# Substitutions in a nanobody against precorrin-2 dehydrogenase

The target is precorrin-2 dehydrogenase from Sporolactobacillus, an enzyme of siroheme biosynthesis. The site is mostly helical, with a short strand and some loop residues, and is rich in charged side chains. All structures and binding outcomes here are computed, not measured.

Target sequence: MTDYPLNLNLAGKTALVVGGGHVATRKIRSLIDCGAQVTVICEKASDQVQEWAEQGVILWKKRQWKRTDSEDVLLIIAATDSEKVNAEITESVQPNQLICVAGDASLGNFSVPAVIRRGRLTITVATDGASPYYAKKLRDEIEHDLSGNVEEYLDFLFLFRQQILKKNLSSNLRKTCLKNVLQSKYLHRNEQIELLKNLDEWIKNQ

Starting nanobody: QVQLVESGGGLVQVGGSLRLSCVVSGSTFGSAFPGWYRQAPGKRREMVADIFPGGRTIYAGSVKGRFTISRDNAKKTSYLQMNNVKPEDTGVYYCRLADDDDYWGQGTQVTVSS

Predicted starting complex, target first:
Amino acid sequence: MTDYPLNLNLAGKTALVVGGGHVATRKIRSLIDCGAQVTVICEKASDQVQEWAEQGVILWKKRQWKRTDSEDVLLIIAATDSEKVNAEITESVQPNQLICVAGDASLGNFSVPAVIRRGRLTITVATDGASPYYAKKLRDEIEHDLSGNVEEYLDFLFLFRQQILKKNLSSNLRKTCLKNVLQSKYLHRNEQIELLKNLDEWIKNQ
Amino acid sequence: QVQLVESGGGLVQVGGSLRLSCVVSGSTFGSAFPGWYRQAPGKRREMVADIFPGGRTIYAGSVKGRFTISRDNAKKTSYLQMNNVKPEDTGVYYCRLADDDDYWGQGTQVTVSS
């Protein structure tokens, strides 16, 4: 009941992951997907982490974590196999930093919910610690029910919105256009193409 | 249960093209991380390509510019388009799906002949 739901924009931001095992690898992978600049600190890393470092996708510091590593970092994942080290990392963070301790959600100040990603669509499922397995089950059920073309439709809506915002429309007409594009016929690709091709005429008829 | 079924392997001439497909069932796909790996005789399995839900792709240096990974979330399928193939591309190609766990397909043989 104390969780505040938000979308955190990590593009171009530094995220620190301490650890290089299987759990750390999963966390690093999701941070890369969000466009974060990921620094990984660990002496031994999985093959996948090493490959990412070699390709320049992440920065791997092959050593033990030290307290100064936590300075000036927005988001920290403590994912070592040592509870002592994870606790030390937790103690090193400032009140304004975000920390997640893999394997013990009670020690951090944020958690990652079950996530659906379909192009521009994100859906998250959280149960306030009641059941992570139920959250995943519900996530899977919701994703199975999603339309196969939702990614294409959202790409169309994004482009449409960008073009509408460039027009010099009254506030009322702009709002009407942004609502009317949600009619079910525009789920079809041919209708999307025709609308964008004849946008000025389409606007006049709203 | 999660199942990964590769297809599209076979014999291809040097300089030719081949498209591998991996159909996933029993799991959600759009939020997962498909990848392709390969193993030549007597060598370790190596990463070929990864694709992220956000669209980012990562390639091994040896295939960059020749291979393209893609995904179709509606069909729960990942693809590996192999162009301008070389003899060193010969091996068993495995699809992988990373989520909470890693899932692997059975592998499909690709043989490049001159």
């Amino acid at each position: 009941m104390t969780d505040y739901p938000l979308n955190l924009n990590l593009a171009g931001k530094t995220a620190l992951v301490v650890g290089g095992g299987h759990v750390a690898t999963r966390k690093i992978r999701s941070l890369i997907d969000c466009g974060a600049q990921v620094t990984v600190i660990c002496e031994k890393a999985s093959d996948q982490v090493q490959e990412w470092a070699e390709q320049g996708v992440i920065l791997w510091k092959k050593r033990q974590w030290k307290r100064t590593d936590s300075e000036d970092v927005l988001l920290i994942i403590a994912a070592t196999d040592s509870e002592k080290v994870n606790a030390e990392i937790t103690e090193s963070v400032q009140p304004n930093q975000l920390i997640c301790v893999a394997g013990d959600a009670s020690l951090g100040n944020f958690s990652v919910p079950a996530v659906i990603r379909r192009g521009r669509l994100t859906i998250t499922v959280a149960t306030d610690g009641a059941s992570p397995y139920y959250a995943k089950k519900l996530r899977d059920e919701i994703e199975h029910d999603l339309s196969g073309n939702v990614e294409e439709y959202l790409d169309f809506l994004f482009l449409f919105r960008q073009q509408i915002l460039k027009k010099n429309l009254s506030s009322n007409l702009r709002k009407t256009c942004l609502k009317n594009v949600l009619q079910s016929k525009y789920l079809h690709r041919n209708e999307q193409i025709e609308l964008l091709k004849n946008l000025d005429e389409w606007i006049k008829n709203q | 249960q999660v199942q990964l079924v590769e297809s599209g392997g076979g014999l291809v001439q040097v300089g030719g093209s081949l498209r591998l497909s991996c159909v996933v069932s029993g799991s959600t796909f759009g939020s997962a991380f498909p990848g392709w790996y390969r193993q030549a005789p007597g060598k370790r399995r190596e990463m070929v390509a990864d694709i992220f839900p956000g669209g980012r792709t990562i390639y091994a240096g040896s295939v960059k510019g020749r291979f393209t990974i893609s995904r179709d979330n509606a069909k729960k399928t990942s693809y590996l388009q192999m162009n301008n193939v070389k003899p060193e591309d010969t091996g068993v190609y495995y699809c992988r799906l990373a989520d909470d766990d890693d899932y692997w397909g059975q592998g499909t043989q690709v043989t490049v002949s001159s």

Numbering is sequential along each chain and follows no antibody scheme. In the starting model, CDR1 lies against target Arg117, Asp140 and Glu143, while binder Phe33 and CDR2 cover target Arg29, Ile32 and Asp33. CDR3 reaches target Arg26, Gln48 and Lys136, and the framework adds further contacts.

## A98V

A98V leaves predicted binding essentially unchanged. In CDR3, Ala98 only grazes target Arg29, whereas the larger valine rests against it. The added contact brings no evident benefit, and alanine stays.

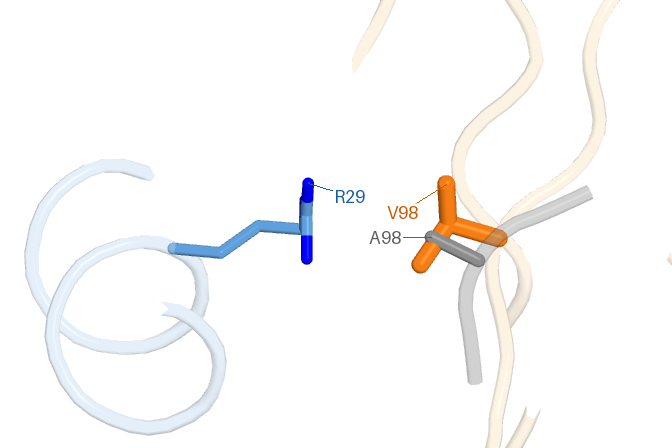
A98V beside target Arg29, with the old side chain gray, the new one orange and the target residue blue. The close-ups each come from a single predicted structure, whose polar contacts are dashed; the description keeps to bonds found in a majority of the models.

## R96I

The R96I variant is predicted to bind worse and is set aside. Arg96 in CDR3 sits near the similarly charged target Arg29, but also hydrogen-bonds to target Gln48. Isoleucine makes no lasting target contact, so losing the bond may cost more than relieving the repulsion gains.

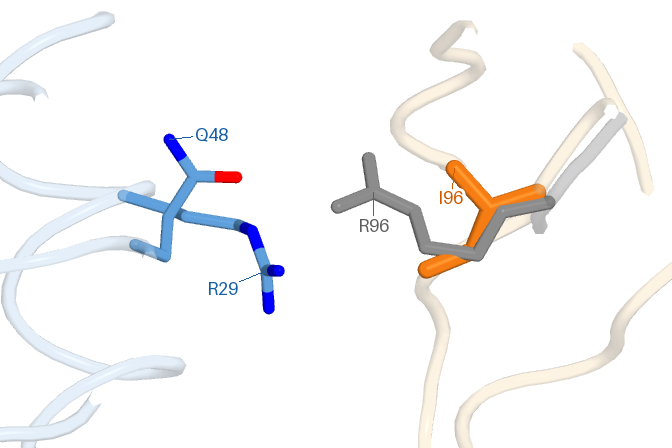
R96I with target Arg29 and Gln48.

## S31N and D50T

Together, S31N and D50T greatly reduce predicted binding. Ser31 in CDR1 hydrogen-bonds to the backbone of target Arg117, and Asp50 in CDR2 to target Gln48. Both replacements are polar, but their different reach may spoil these bonds. The variant has no reliable placement on the target, and neither substitution can be blamed alone.

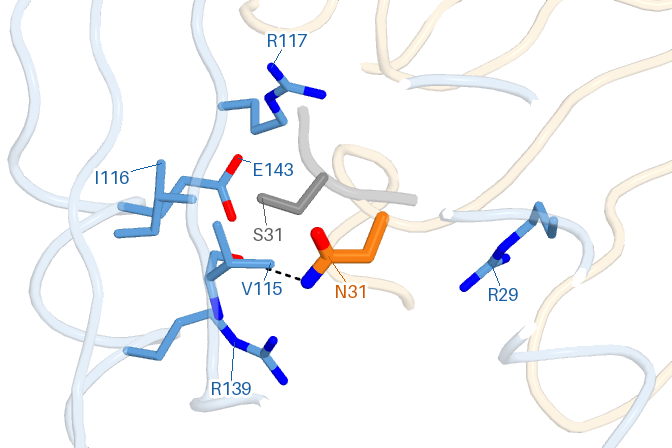
S31N with target Arg29, Val115, Ile116, Arg117, Arg139 and Glu143.

## R56G

With R56G, the nanobody is predicted to bind far worse. Arg56 in CDR2 lies against target Ile32. Glycine removes that side chain and can loosen the loop. Either effect might matter, but the modelled complex is too uncertain to tell.

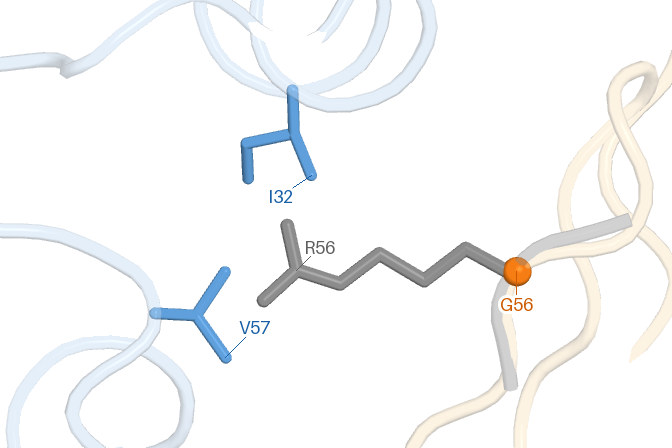
R56G laid onto the earlier design's pose, with target Ile32 and Val57.

## G30A

Predicted binding is about the same after G30A. Gly30 in CDR1 makes a backbone hydrogen bond to target Glu143, while alanine leans on target Arg118 instead. The exchange appears roughly even, and the starting sequence remains the best design so far.

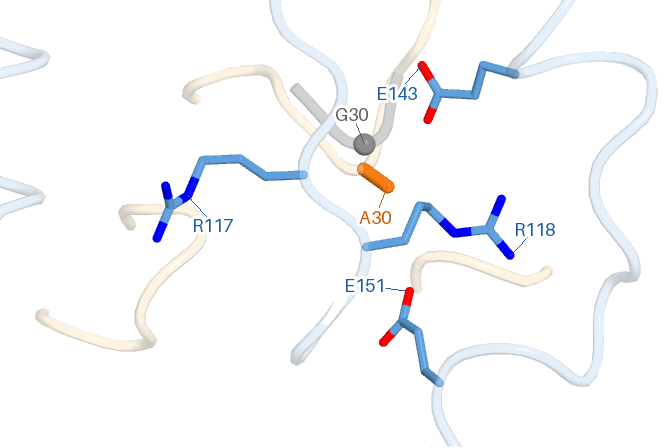
G30A with target Arg117, Arg118, Glu143 and Glu151.

## F52P

F52P reduces predicted binding. Phe52 in CDR2 spans target Arg29, Ile32 and Asp33, and the proline variant cannot be positioned with confidence. Proline offers much less surface and restricts the backbone, which plausibly makes it a poor substitute for the aromatic ring.

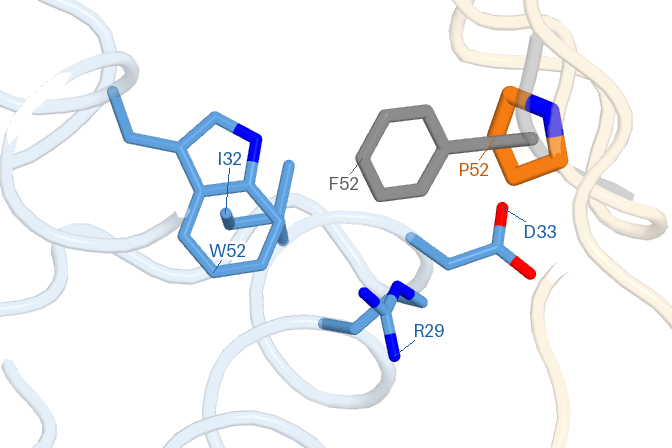
F52P with target Arg29, Ile32, Asp33 and Trp52.

## A32K

A32K improves predicted binding, and this variant becomes the best design so far. Ala32 in CDR1 has no persistent target contact, whereas lysine just reaches target Asp140. Binder Thr28 trades its contact with Asp140 for target His144, and binder Asp100 gains a backbone hydrogen bond to target His22. A positive charge may suit the acidic surface around target Asp140, although the lysine forms no salt bridge and the benefit could be indirect.

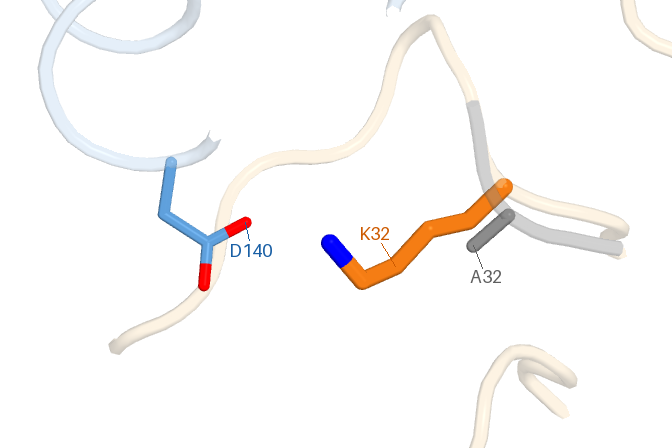
A32K beside target Asp140.

## F33R and R96S

Adding F33R and R96S to the A32K design sharply reduces predicted binding. Phe33 in CDR1 covers target Arg29 and Asp33, and binder Arg96 bonds to target Gln48. No dependable arrangement emerges for the variant. An arginine at position 33 could repel target Arg29, and serine may be too short to reach Gln48, but these effects cannot be separated.

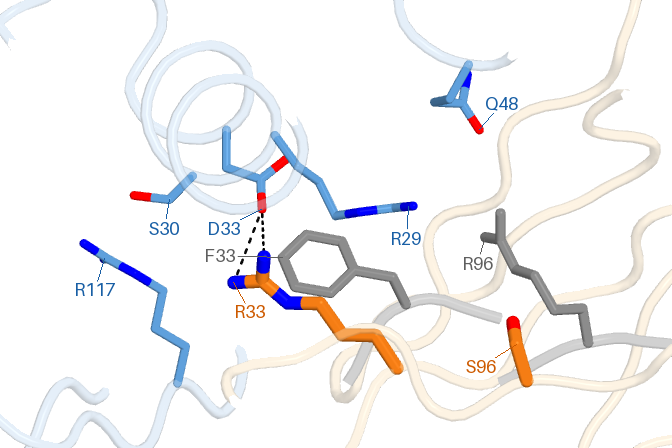
F33R and R96S with target Arg29, Ser30, Asp33, Gln48 and Arg117.

## G30V and Y59R

The variant carrying G30V and Y59R is predicted to bind much worse. In the A32K design, Gly30 skims target Arg117, Arg118 and Glu143, while valine presses on Arg118. CDR2 position 59 only brushes target Gln55 with either side chain.

Elsewhere, binder Thr28 loses its contact with target His144, Gly54 its bond to target Asp33, and Arg56 its contact with target Ile32. Binder Asp100 gains a backbone bond to target Arg26. The branched valine may displace the nanobody, though Y59R could also contribute.

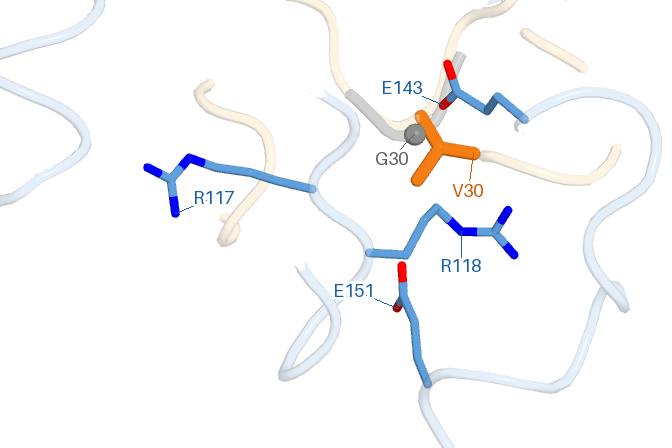
G30V with target Arg117, Arg118, Glu143 and Glu151.

## I58T and D100T

Predicted binding falls steeply with I58T and D100T. Ile58 in CDR2 rests on target Gln55 and Val57. Asp100 in CDR3 forms a salt bridge with target Lys136 and a backbone bond to target His22. The variant's placement is uncertain, but threonine offers less nonpolar surface at one position and no charge at the other, and either could explain the loss.

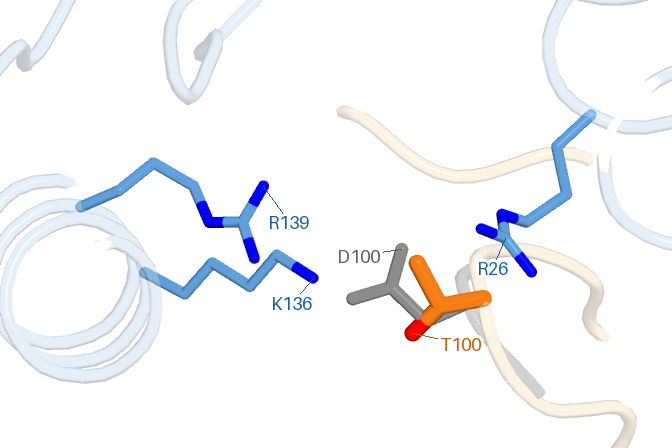
D100T laid onto the earlier design's pose, with target Arg26, Lys136 and Arg139.

## F52W and R56P

Combining F52W with R56P gives far worse predicted binding. Binder Phe52 and Arg56 both meet target Ile32, so these substitutions alter the same patch. Tryptophan may crowd it, or proline may distort CDR2. Without a trustworthy model of the complex, both remain conjectures.

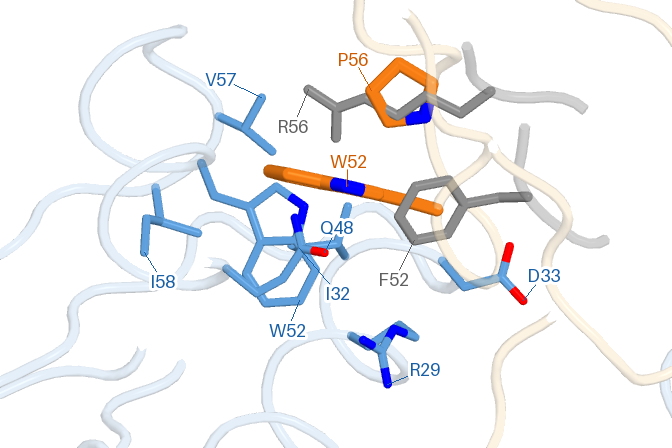
F52W and R56P laid onto the earlier design's pose, with the target's Arg29, Ile32, Asp33, Gln48, Trp52, Val57 and Ile58.

## G54S and R56I

Combining G54S with R56I gives better predicted binding, and both join A32K in the best design so far. In CDR2, Gly54 bonds to target Asp33 through its backbone. Serine keeps that bond and adds hydrogen bonds to the backbone and side chain of Asp33, as a small hydroxyl group is well suited to do. At binder position 56, the contact moves from target Ile32 to Asp33. A closer fit around this aspartate probably helps, but neither substitution is tested alone.

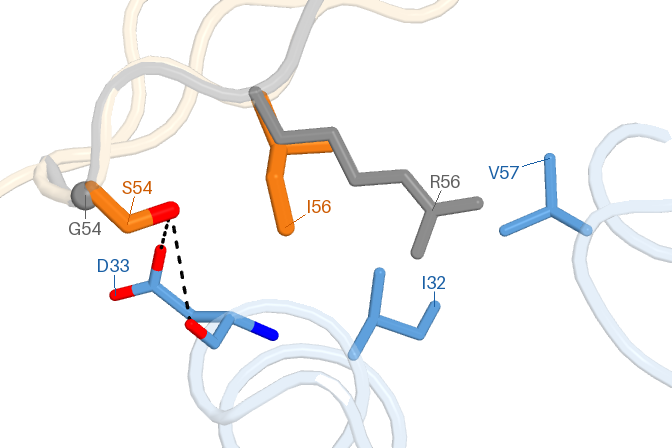
G54S and R56I with target Ile32, Asp33 and Val57.

## G30A and P53R

G30A and P53R together reduce predicted binding. Binder Ala30 again exchanges the bond to target Glu143 for contact with Arg118. In CDR2, Pro53 sits against target Asp33. Arginine adds a salt bridge and a backbone bond there, but also lies against the positive target Arg117. Binder Asp50 gains a hydrogen bond to target Trp52.

Since G30A alone is neutral in the starting design, P53R is the likelier cause. Charge repulsion or the loss of proline's rigidity may outweigh the new bonds.

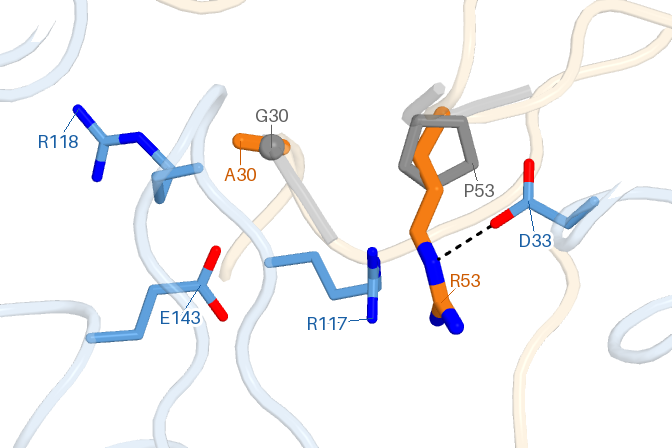
P53R and G30A with target Asp33, Arg117, Arg118 and Glu143.

## F52L and Y59H

With F52L and Y59H, the nanobody is predicted to bind worse. Binder Leu52 still meets target Ile32 and Asp33 but lacks phenylalanine's contact with Arg29, and binder Phe33 no longer rests on Asp33. Binder His59, like the tyrosine, has only a glancing contact with target Gln55. The lost packing points toward F52L, without excluding an effect of Y59H.

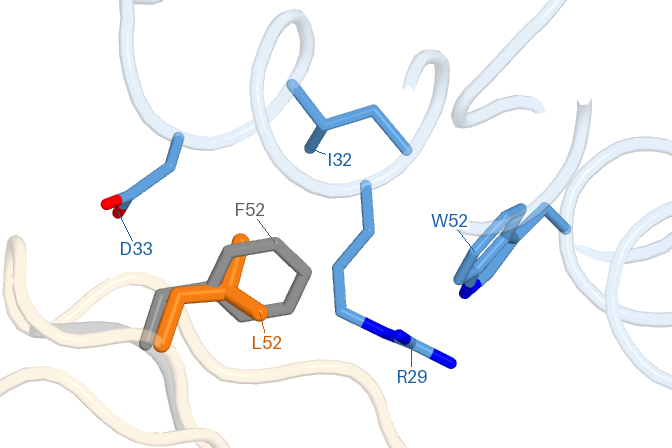
F52L with target Arg29, Ile32, Asp33 and Trp52.

## T28K and S54R

T28K with S54R strongly reduces predicted binding. In CDR1, Lys28 retains threonine's contacts with target Asp140 and Glu143 but not His144, and binder Gly30 loses its bond to Glu143. Binder Arg54 lies against target Asp33 and keeps the backbone bond, but gives up serine's hydroxyl bonds and brings positive charge near target Arg117. Damage in either loop could account for the result.

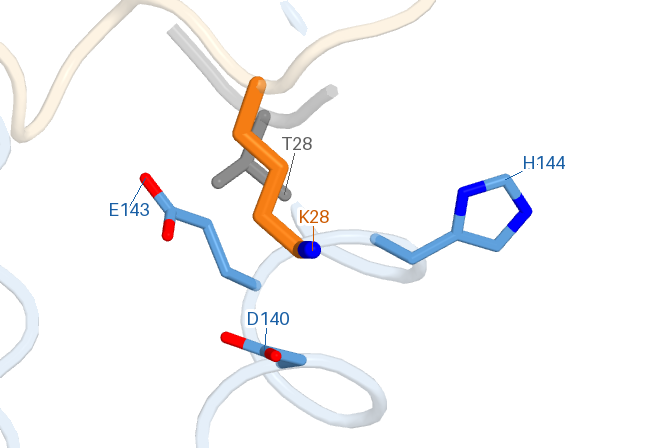
T28K with target Asp140, Glu143 and His144.

## The final design

The best design overall carries A32K, G54S and R56I. It is predicted to bind far better than the starting nanobody, with moderate confidence in the modelled interface.

Final sequence: QVQLVESGGGLVQVGGSLRLSCVVSGSTFGSKFPGWYRQAPGKRREMVADIFPSGITIYAGSVKGRFTISRDNAKKTSYLQMNNVKPEDTGVYYCRLADDDDYWGQGTQVTVSS

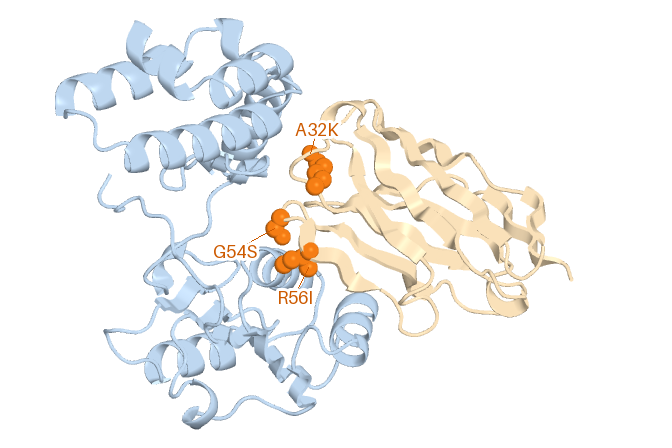
The whole final complex, with the target pale blue, the binder pale orange and the side chains of A32K, G54S and R56I as orange spheres.

## What this target wants from a binder

The predictions favor a close fit around target Arg29, Ile32 and Asp33. Binder Phe33 and Phe52 provide aromatic surface, Pro53 sits against the aspartate, and a small hydrogen-bond donor at 54 works well paired with isoleucine at 56.

Along the target helix bearing Asp140, Glu143 and His144, they favor lysine at binder position 32, alongside Thr28, Ser31 and a small residue, glycine or alanine, at 30. Binder Arg96 supplies a long polar side chain for target Gln48, and binder Ile58 a nonpolar one for target Val57. In the final model, the acidic Asp99 and Asp100 of CDR3 pair with target Arg139 and Lys136, respectively.

Single substitutions argue against proline at binder position 52, glycine at 56 and isoleucine at 96. Paired substitutions give less certain warnings against valine at 30, leucine or tryptophan at 52, and arginine at 33, 53 or 54. Although target Asp33 is acidic, Arg29 and Arg117 lie nearby, and the predictions favor meeting it with neutral packing and hydrogen bonds over added positive charge.